The binder covers a mostly helical surface of a MarR family DNA-binding transcriptional regulator from Bacteroidota. Along the target's first helix, aromatic and aliphatic side chains give way to lysine and arginine, and the site continues across a short loop onto a polar patch. The binder, a 63-residue miniprotein, lays two helices against this surface.

Target sequence: MESFLDQSAGYLINMTALLLKREMTGALSRNKINVTPEQWAILNRLSENSGLSQKEVAKRTFKDNANITRILDKLEKKGMVKRQMDANDRRVWKIHITKEGKRVRDQIEPLAKEILQKATHGIDPKDVQTFNAAAKKMLQNLGQ

Starting binder: DDDKEEFRESIKEQIKEFEEFLRDIEKEIEKTPKNSKEYNILQKWANFVKEVLKELYEMLKEL

Computed backbone of the complex, before any changes:
């Protein structure tokens, strides 16, 4: 029989993730920034690693392929990403962040940092690092 | 206008996610002995999610 503590961790993780997304939505809306939180997540990953395939973007953002295609189409229409055929495999398209995508990502980064600082207020940085390690292990155990 | 519609879609998706979370909490409440610690915690979570949903619906109205 699973203990209540096991169930509480799942509810806490899910609730925290949803509340962080709500905070980001509010910040983007108040600052009149022309992306959604979902579009922000994609831009952020591409800023870290430009040239990812659509499957790699989906994996890193934990979204299915149909959802990723829709988001990438909108970002491409906004001139924030570009698709480029892989020089080594013509069947693979690579997704690159553009200068405009980088500019918008950089505009949002301080807002995202402020939200994270609010969410982690009063938590020892060592405990945050321990939490991050545990979360990475959980992702690995779940096939990420 | 396209930007407004994208924000509405994002908020509606968030509402759906919180509604699904609320349903999961309510199902767990049904399985939980009344007046237990777990029952009281789950009830507080359900009430909090309902307040979050109210705020999201208000945000949607303002767009």
């Amino acid at each position: 029989m699973e203990s209540f503590l096991d169930q509480s961790a799942g509810y806490l993780i899910n609730m925290t993730a949803l509340l962080l997304k709500r905070e980001m939505t509010g910040a983007l809306s108040r600052n009149k920034i022309n992306v959604t939180p979902e579009q922000w997540a994609i831009l952020n990953r591409l800023s870290e690693n430009s040239g990812l395939s659509q499957k790699e973007v989906a994996k890193r953002t934990f979204k299915d392929n149909a959802n990723i295609t829709r988001i990438l189409d909108k970002l491409e229409k906004k001139g924030m990403v570009k698709r480029q055929m892989d020089a080594n495999d013509r069947r693979v398209w690579k997704i690159h962040i553009t200068k405009e995508g980088k500019r918008v990502r950089d505009q949002i980064e301080p807002l995202a940092k402020e939200i994270l600082q609010k969410a982690t207020h009063g938590i020892d940085p060592k405990d945050v690092q321990t939490f991050n390690a545990a979360a990475k292990k959980m992702l690995q155990n779940l096939g990420q | 206008d396209d930007d407004k519609e994208e924000f509405r879609e994002s908020i509606k998706e968030q509402i759906k996610e919180f509604e699904e979370f609320l349903r999961d909490i309510e199902k767990e409440i049904e399985k939980t002995p009344k007046n237990s610690k777990e029952y009281n915690i789950l009830q507080k979570w359900a009430n909090f999610v309902k307040e979050v949903l109210k705020e999201l619906y208000e945000m949607l109205k303002e767009l």

Every structure and outcome here is computed rather than measured. Each mutant is built on the working design, the best so far, and compared with it.

## Position 41: threonine

The first mutant has threonine in place of Ile41, which rests against the target's Phe4 from the binder's second helix. Predicted affinity holds steady. Thr41 has no lasting contact, and the binder's Leu42 loses the target's Tyr11, so these contacts seem to count for little here. The starting binder remains the working design.

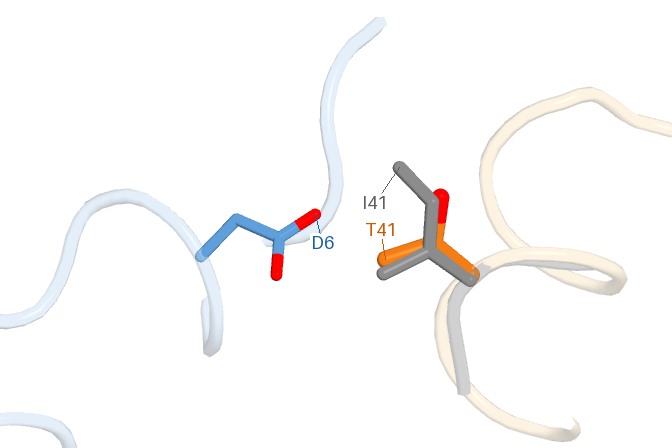
Threonine in place of Ile41 near the target's Asp6, with the old binder laid onto the new pose, the old side chain gray, the new one orange and the target blue. Dashes in these pictures mark polar contacts in a single prediction; only those that persist from model to model count as bonds in the text.

## Position 28: aspartate

Aspartate in place of Glu28 shortens a first-helix side chain that hydrogen bonds to the target's Gln7. This shifts predicted binding favorably. Asp28 bonds to the target's Tyr11 instead, and the shorter, less flexible acid may hold its partner more easily. It joins the working design.

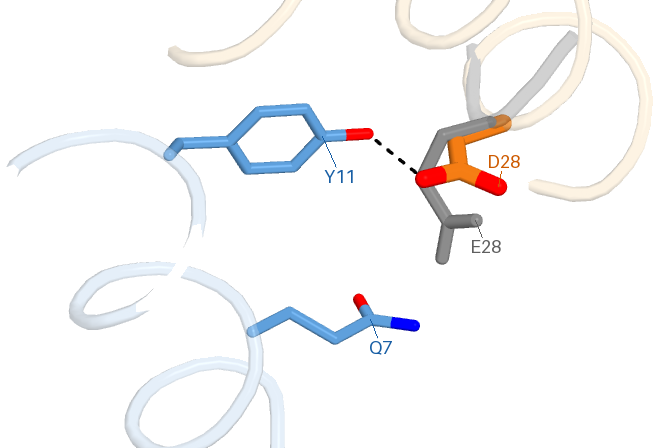
Aspartate in place of Glu28, with the target's Gln7 and Tyr11.

## Position 59: glutamate

Met59, late in the second helix, only grazes the target's Arg22, Thr25 and Gly26. With glutamate in its place, recognition is expected to continue unaltered. Glu59 forms a salt bridge with Arg22, but an exposed ion pair may barely repay the cost of shedding water. Methionine stays.

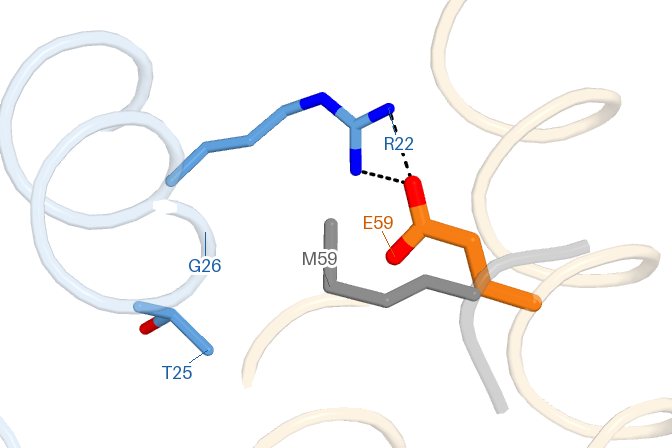
Glutamate in place of Met59, with the target's Arg22, Thr25 and Gly26.

## Position 21: leucine

Phe21, on the first helix, lies against the target's Tyr11, Met15 and Leu18. Leucine in place of Phe21 likely wins on predicted binding. Leu21 keeps Tyr11 and Met15, and the binder rearranges around it: Asp24 gains a backbone hydrogen bond with Tyr11 and Trp45 meets Met15, while Leu42 leaves Tyr11, and Phe48 and Val49 leave Met15. The smaller hydrophobe may let the helices settle better. Leu21 is carried forward.

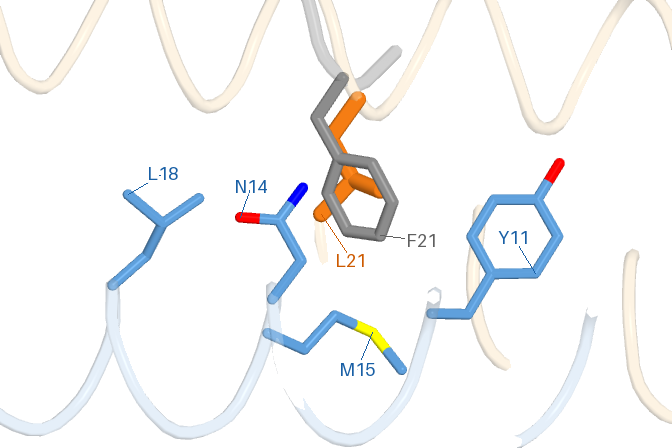
Leucine in place of Phe21, with the target's Tyr11, Asn14, Met15 and Leu18.

## Position 44: serine

Serine in place of Lys44 changes a second-helix residue with no lasting target contact. The mutant is modelled on par with the working design. Ser44 makes no contact either, which probably explains the tie, although the binder's Val52 slips off the target's Arg22. Lysine stays.

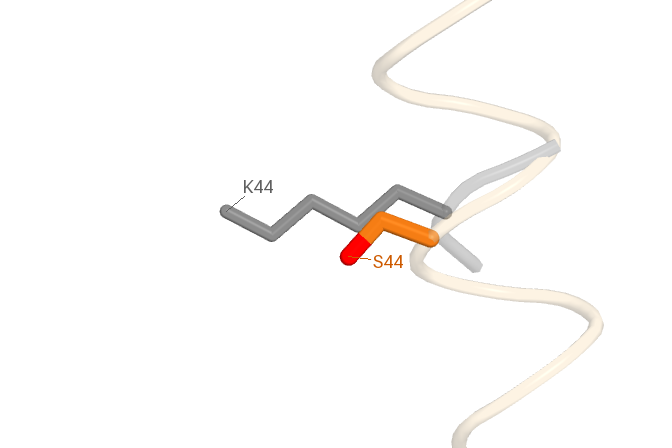
Serine in place of Lys44, with no target residue close enough to draw.

## Position 43: leucine

Next door, Gln43 also stands clear of the target. Leucine in place of Gln43 gives equivalent predicted binding. Leu43 finds no partner, so its added hydrophobicity presumably has nothing to work on, and it is not kept.

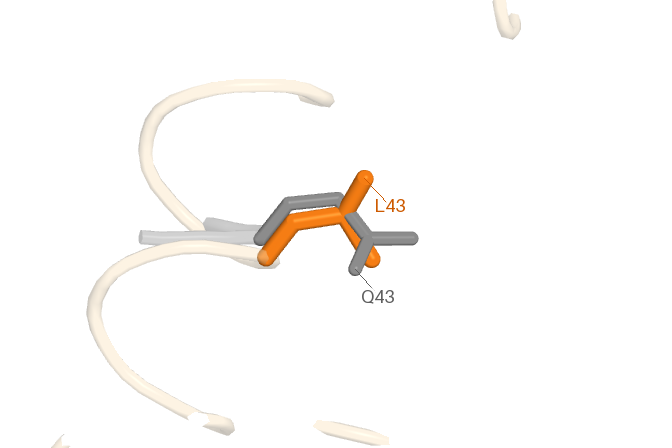
Leucine in place of Gln43, with no target residue within drawing range.

## Position 28: histidine

Histidine in place of Asp28 replaces an acid that touches and hydrogen bonds to the target's Tyr11. Predicted affinity falls. His28 still bonds to Tyr11 and also reaches the target's Phe4, so the contacts alone do not explain the drop. Since aspartate outdoes both glutamate and histidine, a compact acid may fit best here. Asp28 stays.

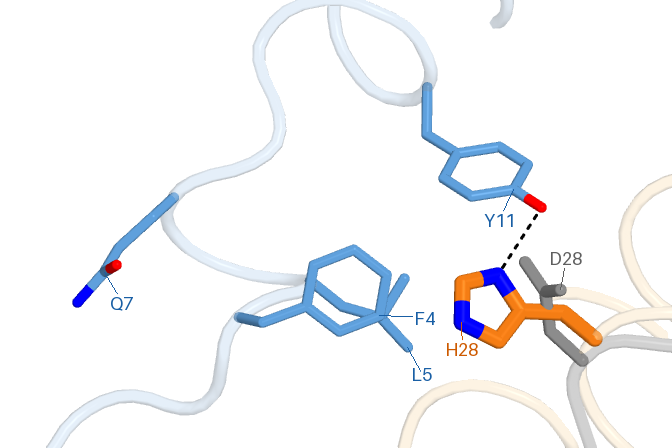
Histidine in place of Asp28, with the target's Phe4, Leu5, Gln7 and Tyr11.

## Position 38: lysine

Glu38, early in the binder's second helix, leans on the target's Phe4. Lysine in place of Glu38 shifts computed binding unfavorably. Lys38 keeps Phe4 and adds a hydrogen bond to the target's Gln7. Meanwhile, the binder's Leu42 trades Phe4 for Tyr11, and its Phe48 regains Met15. The reversed charge may be unwelcome near the target's acidic N-terminal stretch, though the contacts show no clear cause. Glutamate stays.

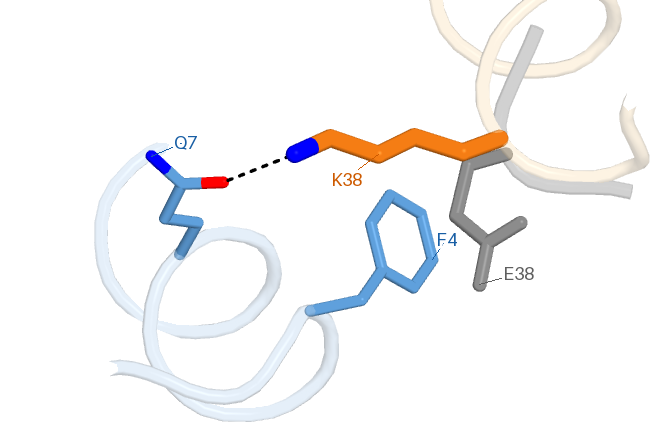
Lysine in place of Glu38, with the target's Phe4 and Gln7.

## Positions 18 and 24: glutamate and leucine

This mutant combines glutamate in place of Phe18 with leucine in place of Asp24, both on the first helix. Phe18 covers the target's Leu18 and Leu19, and Asp24 shares a backbone hydrogen bond with its Tyr11. Predicted recognition deteriorates sharply, and the binder has no reliable pose from which to read contacts. Forcing a charge against leucines is a plausible cause, but neither substitution can be singled out. Both are dropped.

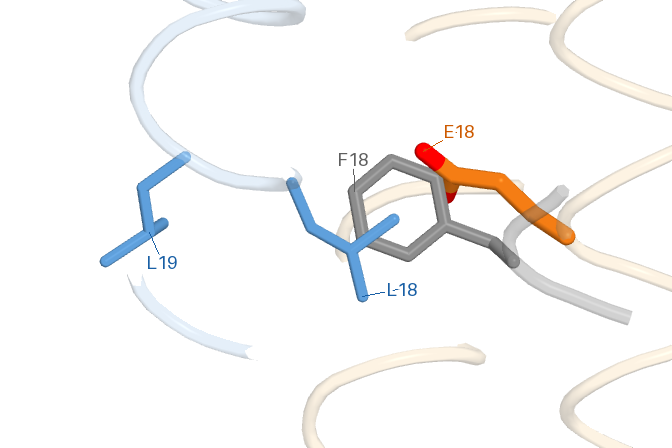
Glutamate in place of Phe18, with the target's Leu18 and Leu19.

## Position 41: tryptophan

Tryptophan in place of Ile41 puts a large ring where isoleucine meets the target's Phe4. It likely loses on predicted binding. Trp41 still touches Phe4, but the binder's Trp45, a helical turn away, loses the target's Ser8. With threonine tolerated here, crowding seems a reasonable explanation. Ile41 stays.

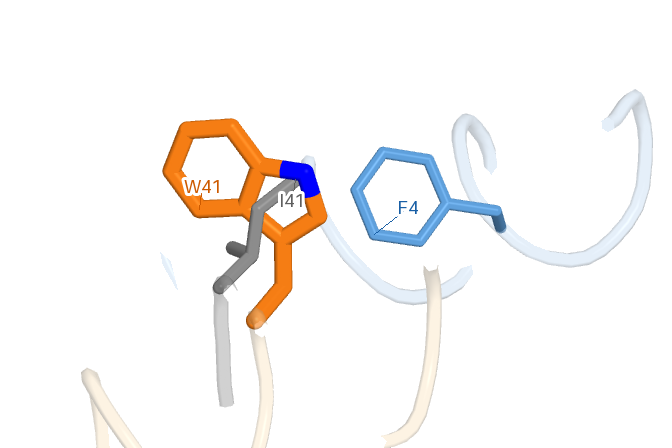
Tryptophan in place of Ile41, with the target's Phe4.

## Position 7: methionine

Phe7, early in the binder's first helix, sits against the target's Thr25, Leu28, Ser29 and Thr36. With methionine in place of Phe7, the mutant is predicted to bind better than the working design. Met7 only brushes the target's Thr25, Leu28, Val35, Thr36 and Pro37, so extra contact is not the explanation. A flexible chain may suit this junction of helix and loop better than a rigid ring. Met7 is kept.

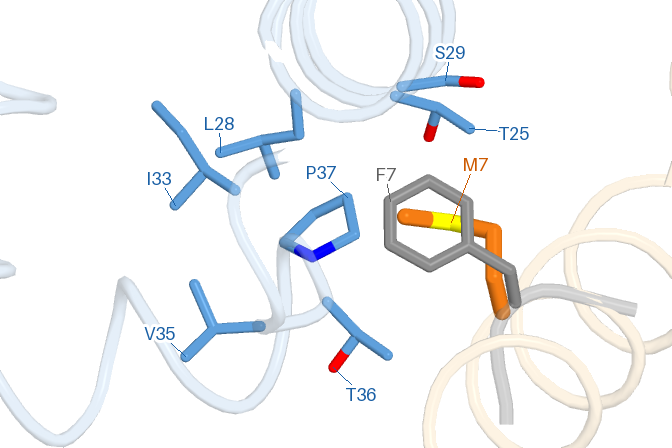
Methionine in place of Phe7, with the target's Thr25, Leu28, Ser29 and loop residues Ile33 to Pro37.

## Positions 41 and 52: threonine and serine

Threonine in place of Ile41 now comes with serine in place of Val52. On the second helix, Ile41 touches the target's Phe4 and Val52 its Leu19. Predicted binding is stronger. Thr41 keeps Phe4, and Ser52 hydrogen bonds to the target's Arg22. The binder's Glu55 also settles against Arg22 and its Met59 against Gly26, while its Phe48 leaves Leu19.

Threonine alone was neutral earlier, which hints that the serine's hydroxyl helps. That was a different working design, however, and serine is never tested alone. Both substitutions go forward.

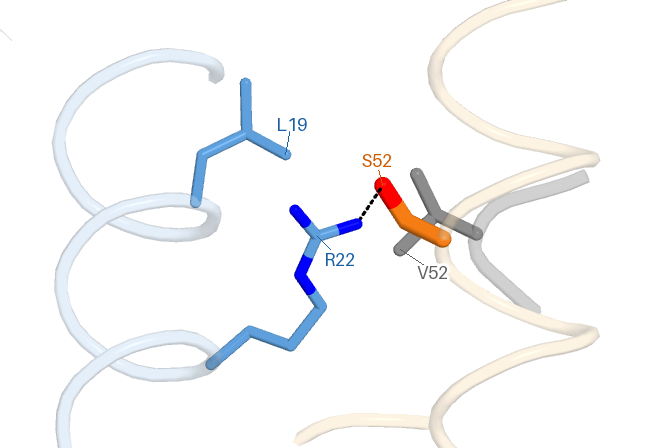
Serine in place of Val52, with the target's Leu19 and Arg22.

## Position 1: serine

Serine in place of Asp1 alters the binder's N-terminal tip, which has no steady hold on the target. Predicted affinity is about the same. Ser1 makes no lasting contact either, so the lost charge probably goes unnoticed. Asp1 stays.

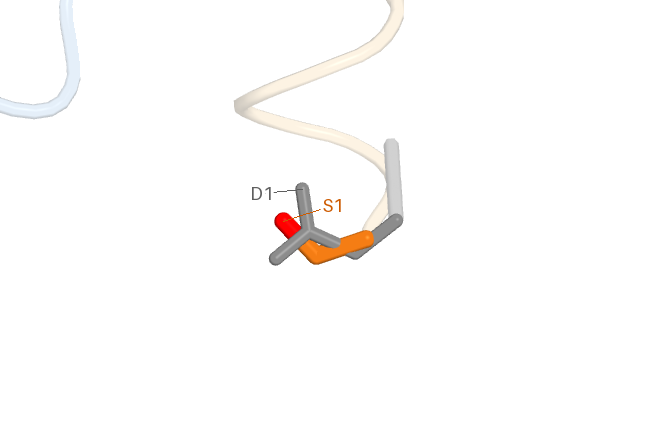
Serine in place of Asp1, with no target residue near enough to show.

## Position 49: alanine

Val49, on the second helix, just skims the target's Met15. Alanine in place of Val49 leaves modelled binding where it was. Ala49 no longer reaches the target, suggesting that the light touch was worth little. Valine is retained.

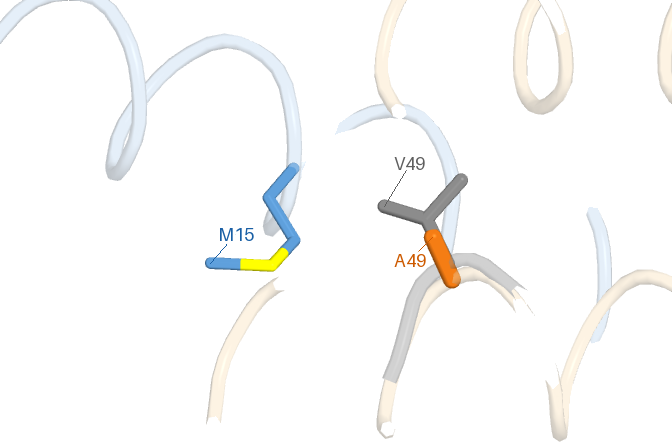
Alanine in place of Val49, with the target's Met15.

## Position 18: valine

Valine in place of Phe18 shrinks the side chain covering the target's Leu18 and Leu19. Recognition is predicted to carry on much as before. Val18 holds only Leu18, but the binder's Leu21 picks up the target's Asn14 and Leu18, and Asp28 nestles against Tyr11, perhaps compensating. The ring seems dispensable when a hydrophobic residue replaces it, though the tie leaves Phe18 in the working design.

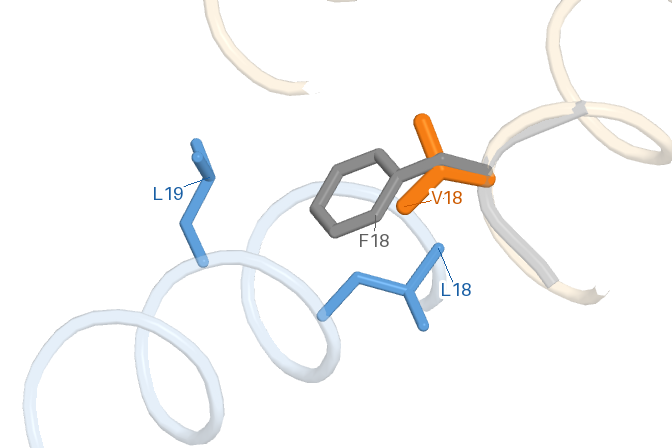
Valine in place of Phe18, with the target's Leu18 and Leu19.

## Position 45: tyrosine

Trp45 spreads from the second helix across the target's Phe4, Ser8, Tyr11, Leu12 and Met15. Tyrosine in place of Trp45 likely loses on computed binding. Tyr45 hydrogen bonds to Ser8 and keeps Tyr11, Leu12 and Met15, but both it and the binder's Leu42 lose Phe4. The new bond apparently cannot make up for the broader ring's coverage. Tryptophan stays.

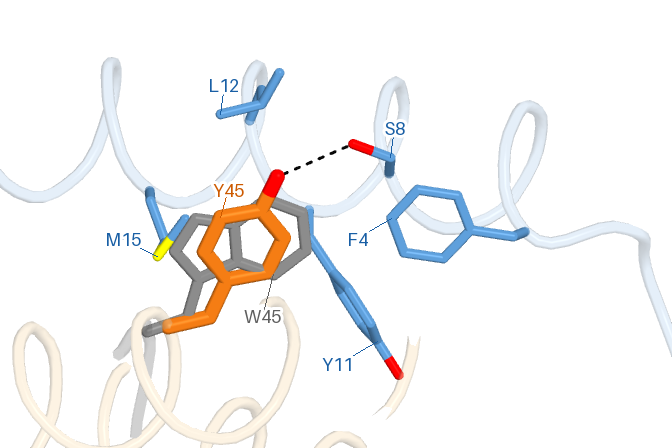
Tyrosine in place of Trp45, with the target's Phe4, Ser8, Tyr11, Leu12 and Met15.

## Position 17: lysine

Glu17, on the first helix, touches the target's Leu18 and forms a salt bridge with its Lys21. With lysine in place of Glu17, predicted binding is on par with the working design. Lys17 loses the bridge but still lies against Leu18, so the ion pair seems to contribute little. Glu17 stays.

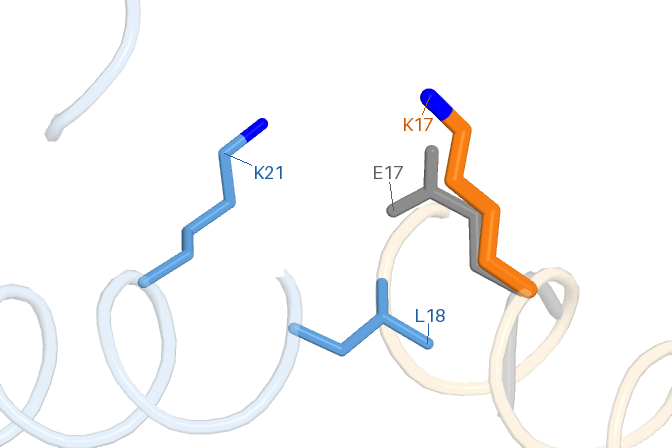
Lysine in place of Glu17, with the target's Leu18 and Lys21.

## What the target favors

The best design carries Met7, Leu21, Asp28, Thr41 and Ser52. It is predicted to bind far better than the starting binder, and its interface is modelled with confidence.

Final binder: DDDKEEMRESIKEQIKEFEELLRDIEKDIEKTPKNSKEYNTLQKWANFVKESLKELYEMLKEL

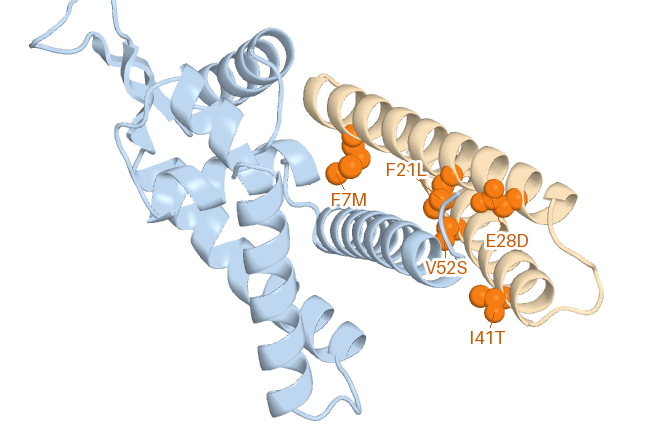
The final complex, with the target pale blue, the binder pale orange and the side chains that differ from the start as orange spheres.

The predictions favor a well-fitted hydrophobic center. The binder's Trp45 spans the target's patch from Phe4 to Met15, supported by Ile25 and Leu42 against the target's Tyr11. Leucine suits binder position 21 better than phenylalanine, and methionine does the same at position 7. Position 18 accepts either phenylalanine or valine against the target's Leu18.

Around that center, the models favor small polar residues: aspartate at binder position 28, bonded to the target's Gln7 and Tyr11, and, as a pair, threonine at 41 beside Phe4 and serine at 52 bonded to Arg22. Further contacts persist untested. The binder's Asp3, Glu6, Ser10 and Gln14 hydrogen bond to the target's Asn34, Gln39, Glu38 and Thr25, respectively, and the binder's acids form salt bridges with Lys78 and Arg22.

The predictions argue against histidine at binder position 28, lysine at 38, tryptophan at 41, tyrosine at 45 and, most strongly, glutamate at 18 together with leucine at 24. Adding or removing a peripheral salt bridge changes little, as do the substitutions away from the interface. On this surface, the fit of a side chain appears to matter more than how many contacts it makes.